User: The target sequence is MLICRIPEGISPNNDGFNDTFELKGYDVKSLKIYNRYGKLVYSSTNYADNWDGRSNNGDKLPVGTYYYHMIYNENAVKTGWVYVNY
The starting nanobody is EVQLVESGGGLVQAGGSLRLFCAASGFTFSSHLDAWLRQAPGKRREWVALIEDDGNTYYADSVKDRFTISRDNAKNTVSLQMNSLKPEDTAIYFCARILVFPRILWGQGTQVTVSS

In silico complex, binder last:
């Protein structure tokens, strides 16, 4: 199994490219996305590479930088940022 | 400023138990994930147990059903209950706090030695 570079951005405009936050090569058990104020805006268990820049309520999130916490491969953690631009 | 201090390590016979404590001093203004890691001699540091801001927990396969991570928000502490200890569990144990703004705060570590 090859672990790939985590994307630094998504462009959820339905053009078939970078529309979702794809974490290929990771077995992501928990993904949490926070806004620039530190507020949780999206969470998913057993993440399916399908976060398209919307909150869990379905609301389109503003353009900008978001922060992620991901738990993968049972008990490993990575954190970082991802830019959302439509 | 948040500082993390581990305690509770020591020497224990195989099959025994220890409870580690991690005291956080200071305030965290955002959500965080707390963790225990360990590093055995000559080995890389490995994640052992995690507790998310919502209380969900995750464990390395090697410690599942023997170790329990818990958090006491009133005391601003994180603990690791370690049961059925094996010589393979001998390591320096570190607590860590992972912040939303991607920064990891580390404690200085506490030694756990499990004799056969």
């Amino acid at each position: 199994m090859l672990i790939c570079r985590i994307p630094e951005g998504i462009s959820p405009n339905n053009d078939g490219f970078n529309d979702t936050f794809e974490l290929k090569g990771y077995d992501v058990k928990s993904l949490k996305i926070y806004n620039r104020y530190g507020k949780l805006v999206y969470s998913s268990t057993n993440y399916a590479d399908n976060w398209d820049g919307r909150s869990n309520n379905g609301d389109k999130l503003p353009v900008g930088t978001y922060y992620y916490h991901m738990i993968y491969n049972e008990n490993a953690v990575k954190t970082g940022w991802v830019y959302v631009n439509y | 400023e948040v500082q993390l201090v581990e305690s509770g390590g020591g020497l224990v016979q195989a099959g025994g138990s220890l409870r580690l404590f991690c005291a956080a001093s200071g305030f965290t203004f955002s959500s965080h994930l707390d963790a225990w890691l360990r590093q055995a001699p000559g080995k890389r540091r490995e994640w052992v147990a995690l507790i998310e801001d919502d209380g969900n927990t995750y464990y390395a396969d090697s410690v599942k059903d023997r170790f329990t991570i818990s958090r006491d928000n009133a005391k601003n502490t994180v603990s690791l209950q370690m049961n059925s200890l094996k010589p393979e569990d001998t390591a320096i144990y570190f607590c860590a706090r992972i912040l939303v703004f991607p920064r990891i705060l580390w404690g200085q570590g506490t030694q756990v030695t499990v004799s056969s």
Where do they meet?

Model: The target is a bacterial gliding motility-associated C-terminal domain-containing protein. The nanobody covers target strands bearing Lys32, Tyr34, Tyr67, His69, Ile71 and Val77, plus neighboring loops. Numbering is sequential along each chain, with no antibody scheme. The structures and binding effects here, however plausible, are computed rather than measured. The reference is the best design so far.

User: Binder Ser31 in CDR1 touches target Tyr34, and Leu99 in CDR3 makes a backbone hydrogen bond to target His69. How do S31P and L99P together affect binding?

Model: Predicted binding drops sharply, and the variant has no reliable pose. Proline restricts the backbone and cannot donate a hydrogen bond, which may matter in this setting, but neither swap can be singled out.

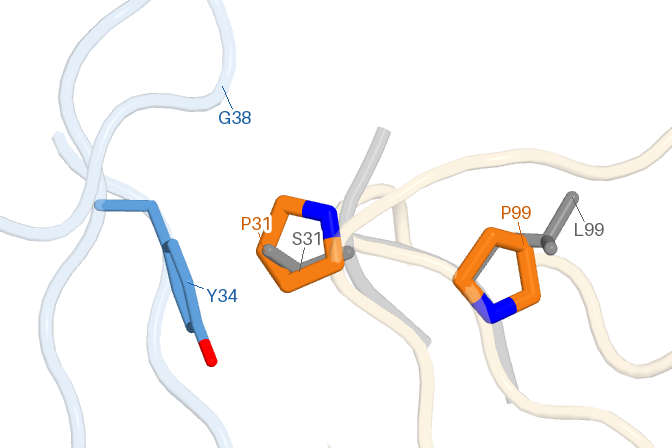
S31P and L99P overlaid on the reference pose near target Tyr34 and Gly38, with old side chains gray, new ones orange and target residues blue. Here and below, any dashes link polar atoms that lie close in one sampled model; the text goes by what most predictions agree on, which may be fewer bonds.

User: Glu52 in CDR2 hydrogen-bonds to target Ser30, forms a salt bridge with Lys32 and touches Ile71. Should E52Q with L99G go into affinity maturation?

Model: No, the pair seems to undermine predicted binding badly. Glutamine gives up the charge facing target Lys32 and glycine may loosen CDR3, so either could contribute.

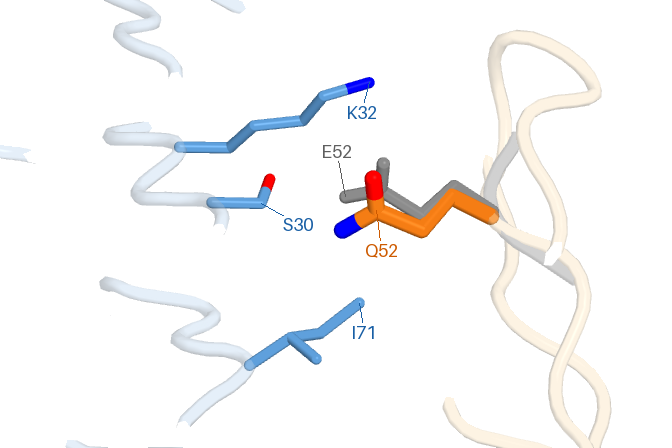
E52Q overlaid near target Ser30, Lys32 and Ile71.

User: Leu33 in CDR1 rests against target Ile71 and Val77. Would L33I bind weaker or stronger?

Model: Much weaker, the prediction suggests, with no dependable pose. Isoleucine is similarly hydrophobic but branches nearer the backbone, a shape that may fit poorly with this design's surrounding residues.

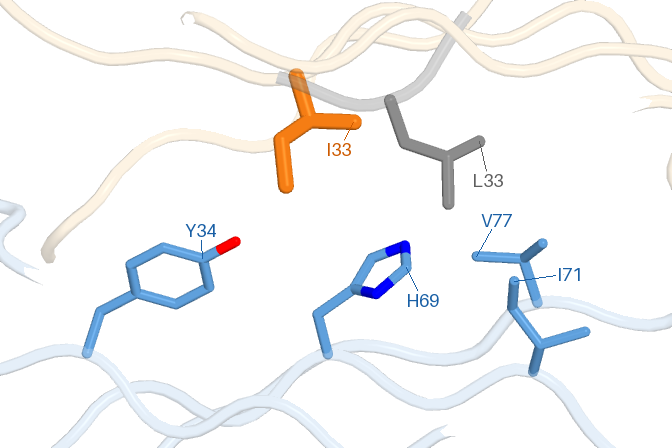
L33I near target His69, Ile71 and Val77.

User: In CDR2, Leu50 contacts target Ile71 and Asn75, while Tyr59 grazes Glu74 and Asn75. Pro102 in CDR3 lies against target Tyr67 and Thr79. What is the impact of L50G, Y59F and P102G?

Model: Computed binding falls steeply. Two glycines remove packing surface and add flexibility, a plausible cost, though the three effects cannot be separated.

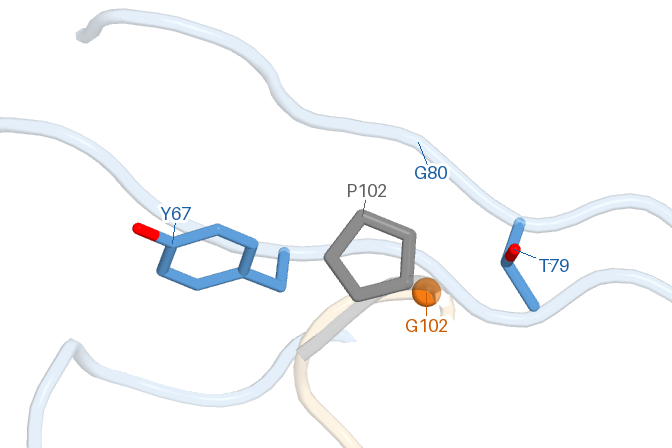
P102G near target Tyr67, Thr79 and Gly80.

User: Is L50A alone worth including, at that contact with target Ile71 and Asn75?

Model: No, it is expected to harm binding severely. Alanine is probably too short to cover target Ile71 as leucine does.

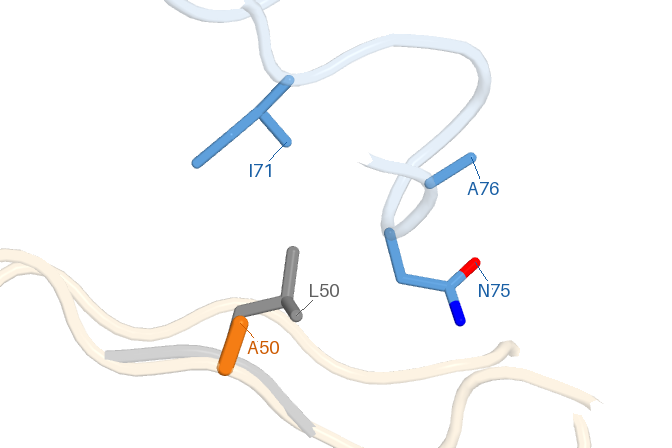
L50A overlaid near target Ile71, Asn75 and Ala76.

User: Ile98 in CDR3 only brushes target His69 and Thr79, and Ser31 touches target Tyr34. Is a variant with S31P and I98V weaker or stronger?

Model: Stronger, by prediction, and it becomes the reference. Pro31 keeps the contact with target Tyr34, while Val98 settles against target Val77 and Thr79. Proline may steady CDR1 and the smaller valine may seat better, but the credit belongs to the pair.

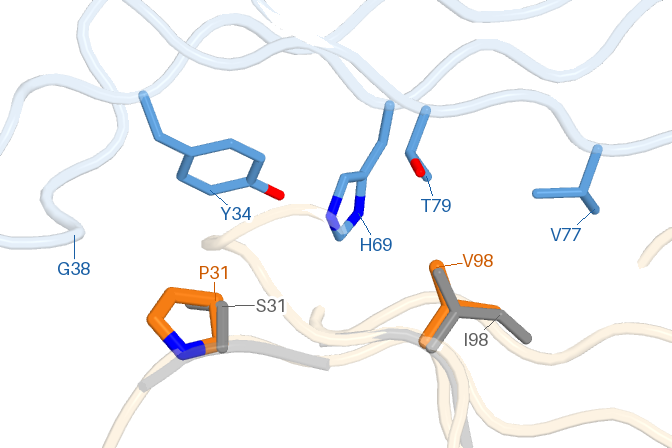
I98V and S31P near target Tyr34, His69, Val77 and Thr79.

User: Now Leu33 touches target Ile71 and Val77, Tyr59 skims Asn75, and Val100 in CDR3 contacts Tyr34, Gly38 and Tyr67. What do L33I, Y59W and V100I do?

Model: They greatly reduce predicted binding, leaving no credible pose. The extra carbon at binder position 100 might crowd the target tyrosines, but three simultaneous swaps leave that uncertain.

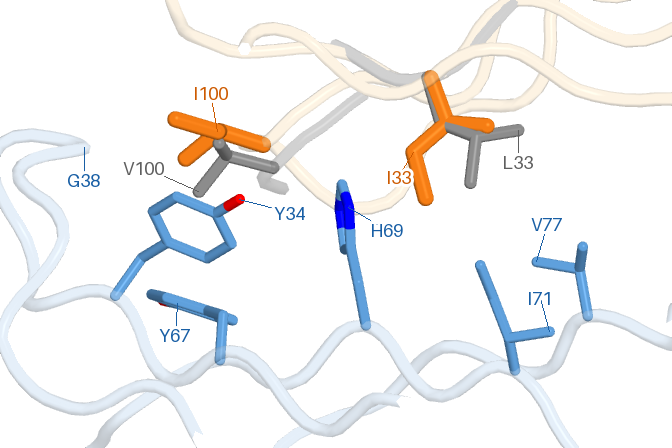
V100I and L33I overlaid near target Tyr34, Tyr67, Ile71 and Val77.

User: In this reference, Leu50 reaches target Val77 as well as Ile71 and Asn75. Should L50A go in here?

Model: No, modelled binding again suffers heavily. The same result in two backgrounds suggests this hydrophobic patch needs more than a methyl group.

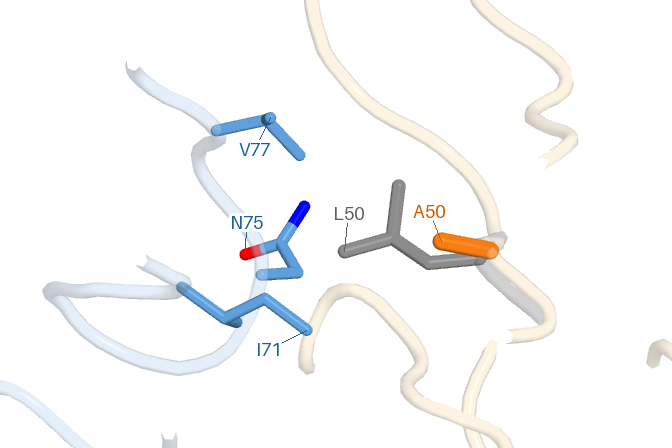
L50A overlaid near target Ile71, Asn75 and Val77.

User: Would L50W, a larger residue on that patch, be weaker or stronger?

Model: Far weaker, the prediction says. Tryptophan's rigid rings may not fit where leucine does. With alanine also faring poorly, the position appears selective for size and shape.

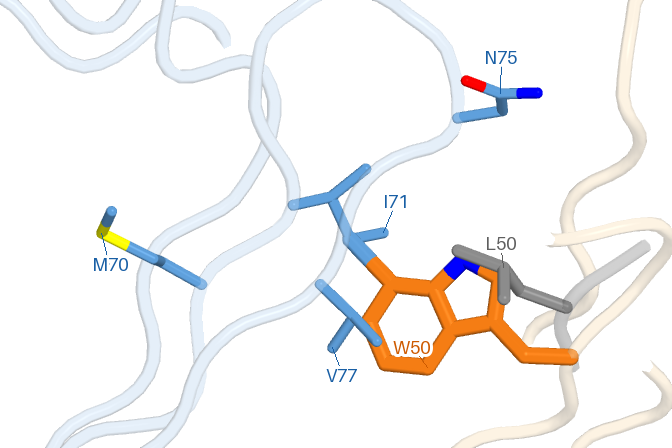
L50W near target Met70, Ile71, Asn75 and Val77.

User: Asp54 in CDR2 forms a salt bridge with target Lys32. How does D54H affect binding?

Model: Expected binding decreases greatly. Histidine is bulkier and mostly neutral, so it probably cannot replace the negative charge beside that lysine.

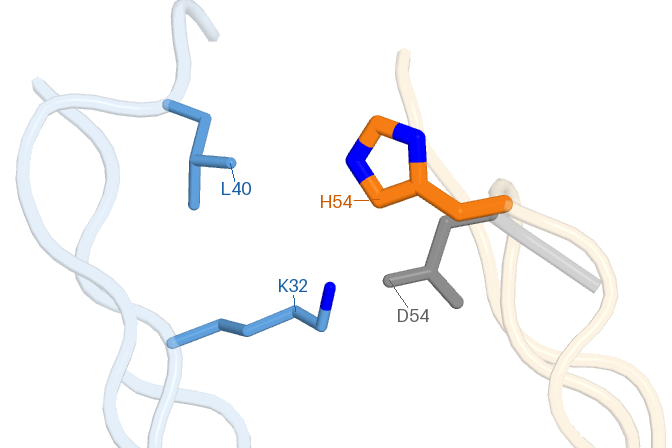
D54H overlaid near target Lys32 and Leu40.

User: Pro31 sits against target Tyr34. Does P31M belong in the maturation round?

Model: No, it looks very damaging to predicted binding. Serine and proline, both compact, allow a modelled complex, so methionine's long, flexible side chain may be hard to accommodate.

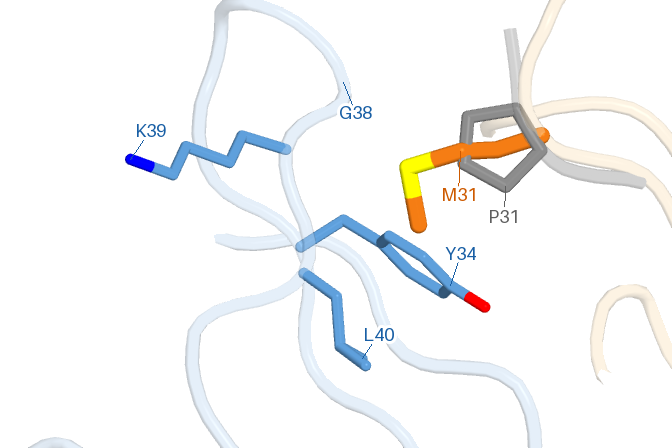
P31M overlaid near target Tyr34, Gly38, Lys39 and Leu40.

User: Tyr58 in CDR2 leans on target Ile71. Is Y58L weaker or stronger?

Model: Much weaker, as modelled. Leucine is hydrophobic too, but it may lack the reach and flat face that let tyrosine cover target Ile71.

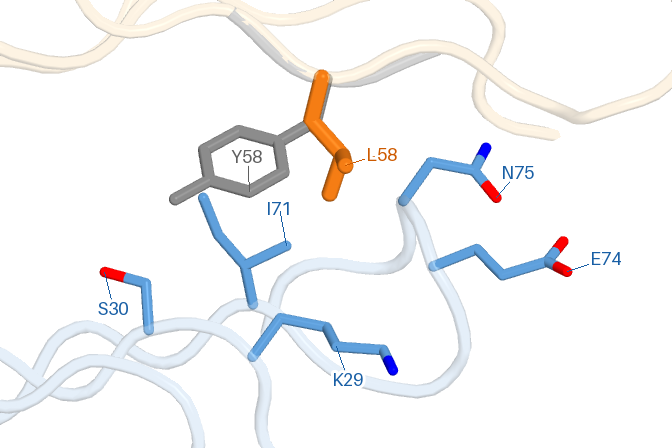
Y58L overlaid near target Ser30, Ile71 and Asn75.

User: Leu33 and Leu50 both contact target Ile71 and Val77. What is the effect of L33V with L50F?

Model: Predicted binding declines sharply. Shrinking one side chain and enlarging the other does not seem to preserve their joint fit, though either swap alone might be responsible.

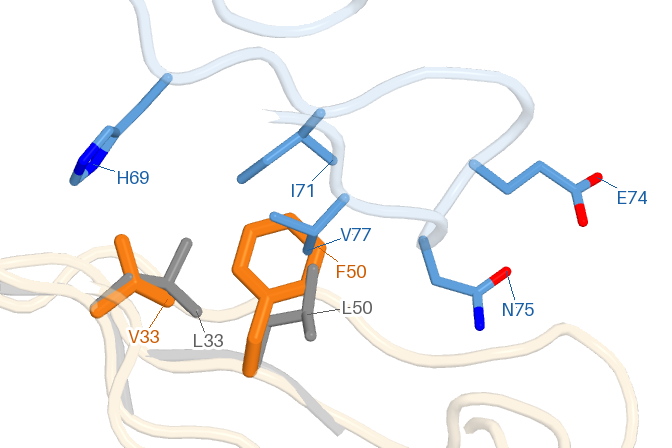
L50F and L33V overlaid near target Ile71, Asn75 and Val77.

User: Pro31 and Val100 share target Tyr34, and Val100 also meets Gly38 and Tyr67. Should P31N and V100L go forward?

Model: No, computed binding is far poorer. Asparagine gives up proline's rigidity and leucine adds bulk. Both variants that enlarge Val100 fare badly, which hints at limited room, but each carries other swaps.

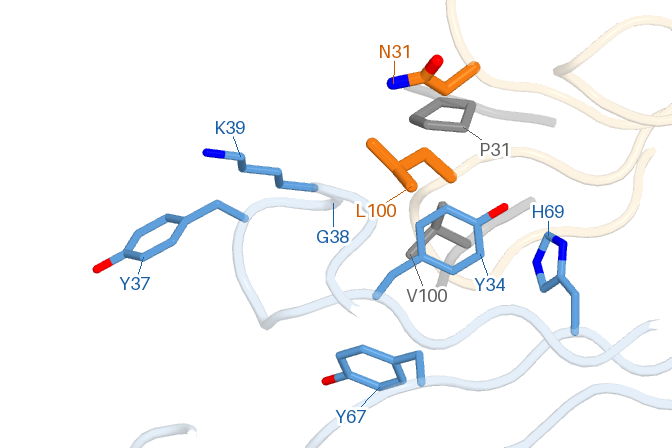
V100L and P31N overlaid near target Tyr34, Gly38 and Tyr67.

User: Glu52 now hydrogen-bonds to target Ser30 and touches Lys32 and Ile71, while Leu50 covers the Ile71 patch. Would L50P with E52R be weaker or stronger?

Model: Very much weaker, by prediction. Arginine brings a positive charge toward target Lys32, and proline may distort the binder strand. Either could disrupt the complex.

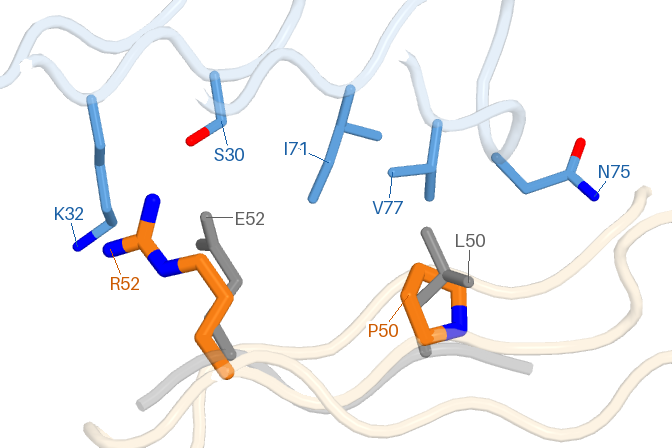
E52R and L50P overlaid near target Ser30, Lys32 and Ile71.

User: Pro31 touches target Tyr34, Leu50 touches Ile71, Asn75 and Val77, and Tyr59 just reaches Asn75. How do P31V, L50F and Y59N change binding?

Model: Modelled binding decreases steeply, with no trustworthy pose. An oversized ring at position 50 would fit the tryptophan result, although the other two swaps may contribute.

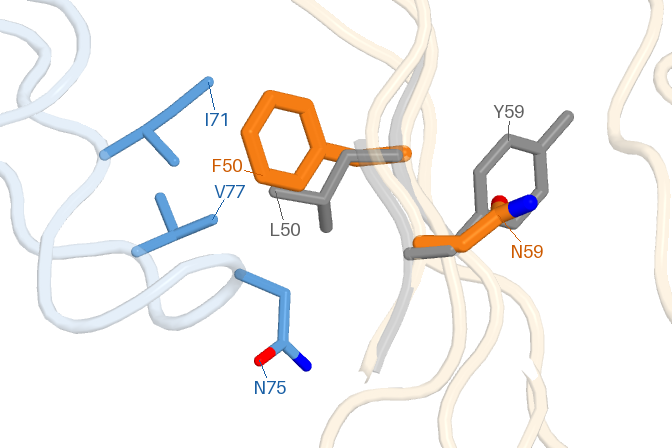
L50F and Y59N overlaid near target Ile71, Asn75 and Val77.

User: Leu33 contacts target Ile71 and Val77, Tyr59 grazes Asn75, and Pro102 lies on Tyr67, Thr79 and Gly80. Should L33I, Y59W and P102Q go in?

Model: Yes, together they seem to boost predicted binding, giving a new reference. Ile33 meets target His69 and Ile71, Trp59 makes a backbone hydrogen bond to Asn75, and Gln102 touches Thr79 and Gly80. Binder Glu52 regains its salt bridge with target Lys32, and Tyr58 picks up Asn75. Meanwhile, framework Trp47 loses its backbone bond to target Asn75, and Val100 leaves Tyr67.

L33I and Y59W fare badly with V100I on the same reference, so their company matters. Keeping Val100, replacing Pro102, or both may let the interface resettle.

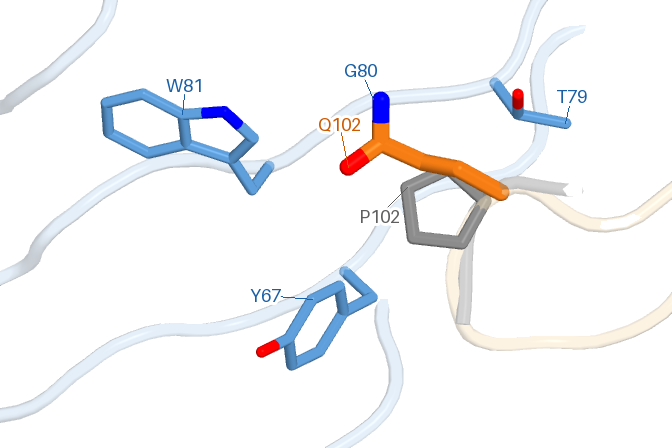
P102Q near target Tyr67, Thr79, Gly80 and Trp81.

User: Leu99 makes a backbone hydrogen bond to target His69. Would L99P bind weaker or stronger here?

Model: Stronger, the prediction indicates, and the swap is kept. Pro99 itself only brushes target His69 and Thr79, but binder Val98 and Val100 make backbone bonds to His69. Binder Pro31 gains target Gly38, Ile33 gains Val77 and Trp47 gains Asn75. Val98 loses its packing against target His69, and Gln102 leaves Thr79 and Gly80.

Proline may hold CDR3 in a useful shape. Since it fares badly with S31P in the starting design, the benefit probably depends on the swaps made since.

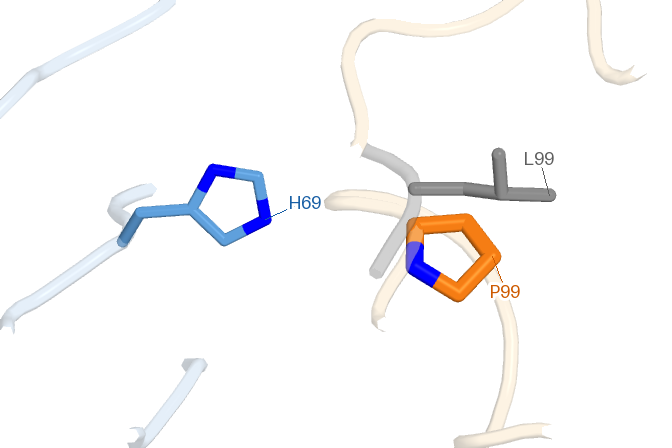
L99P near target His69.

User: Which design comes out best overall?

Model: The one carrying S31P, L33I, Y59W, I98V, L99P and P102Q. It has a confidently modelled interface and is predicted to bind far better than the start.

Its sequence is EVQLVESGGGLVQAGGSLRLFCAASGFTFSPHIDAWLRQAPGKRREWVALIEDDGNTYWADSVKDRFTISRDNAKNTVSLQMNSLKPEDTAIYFCARVPVFQRILWGQGTQVTVSS

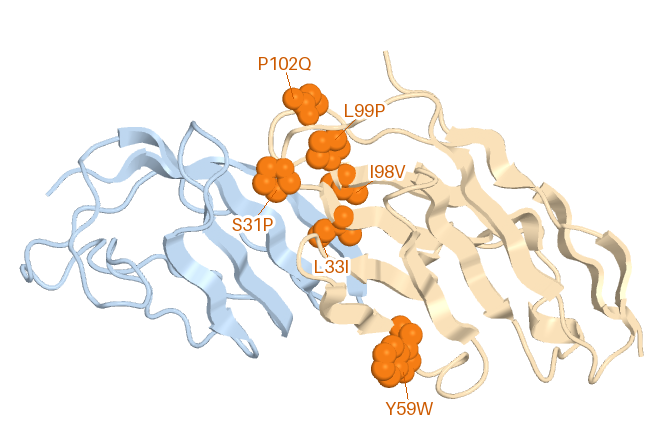
The whole final complex, target pale blue and binder pale orange, with side chains that differ from the start as orange spheres.

User: What does this target want from a binder?

Model: The predictions favor close hydrophobic packing around target Ile71 and Val77, supplied by binder Leu50, Ile33 and Val98, with aromatic Trp47 and Tyr58 alongside. They favor acidic side chains at binder positions 52 and 54, facing target Lys32. Around target Tyr34, Tyr67 and the Arg36 to Gly38 loop, the preferred design uses compact Pro31 and Val100 plus aromatic Phe101. Backbone bonds to target His69 and Asn75 complete the interface.

They disfavor making Leu50 much smaller or larger, removing the charge at 54, trading Tyr58 for leucine or putting a long side chain at 31. Changing Glu52 and enlarging Val100 also look risky, though these appear only in combinations. Ile33 and Pro99 are favored only in the right background, so each is best judged together with the rest of the design.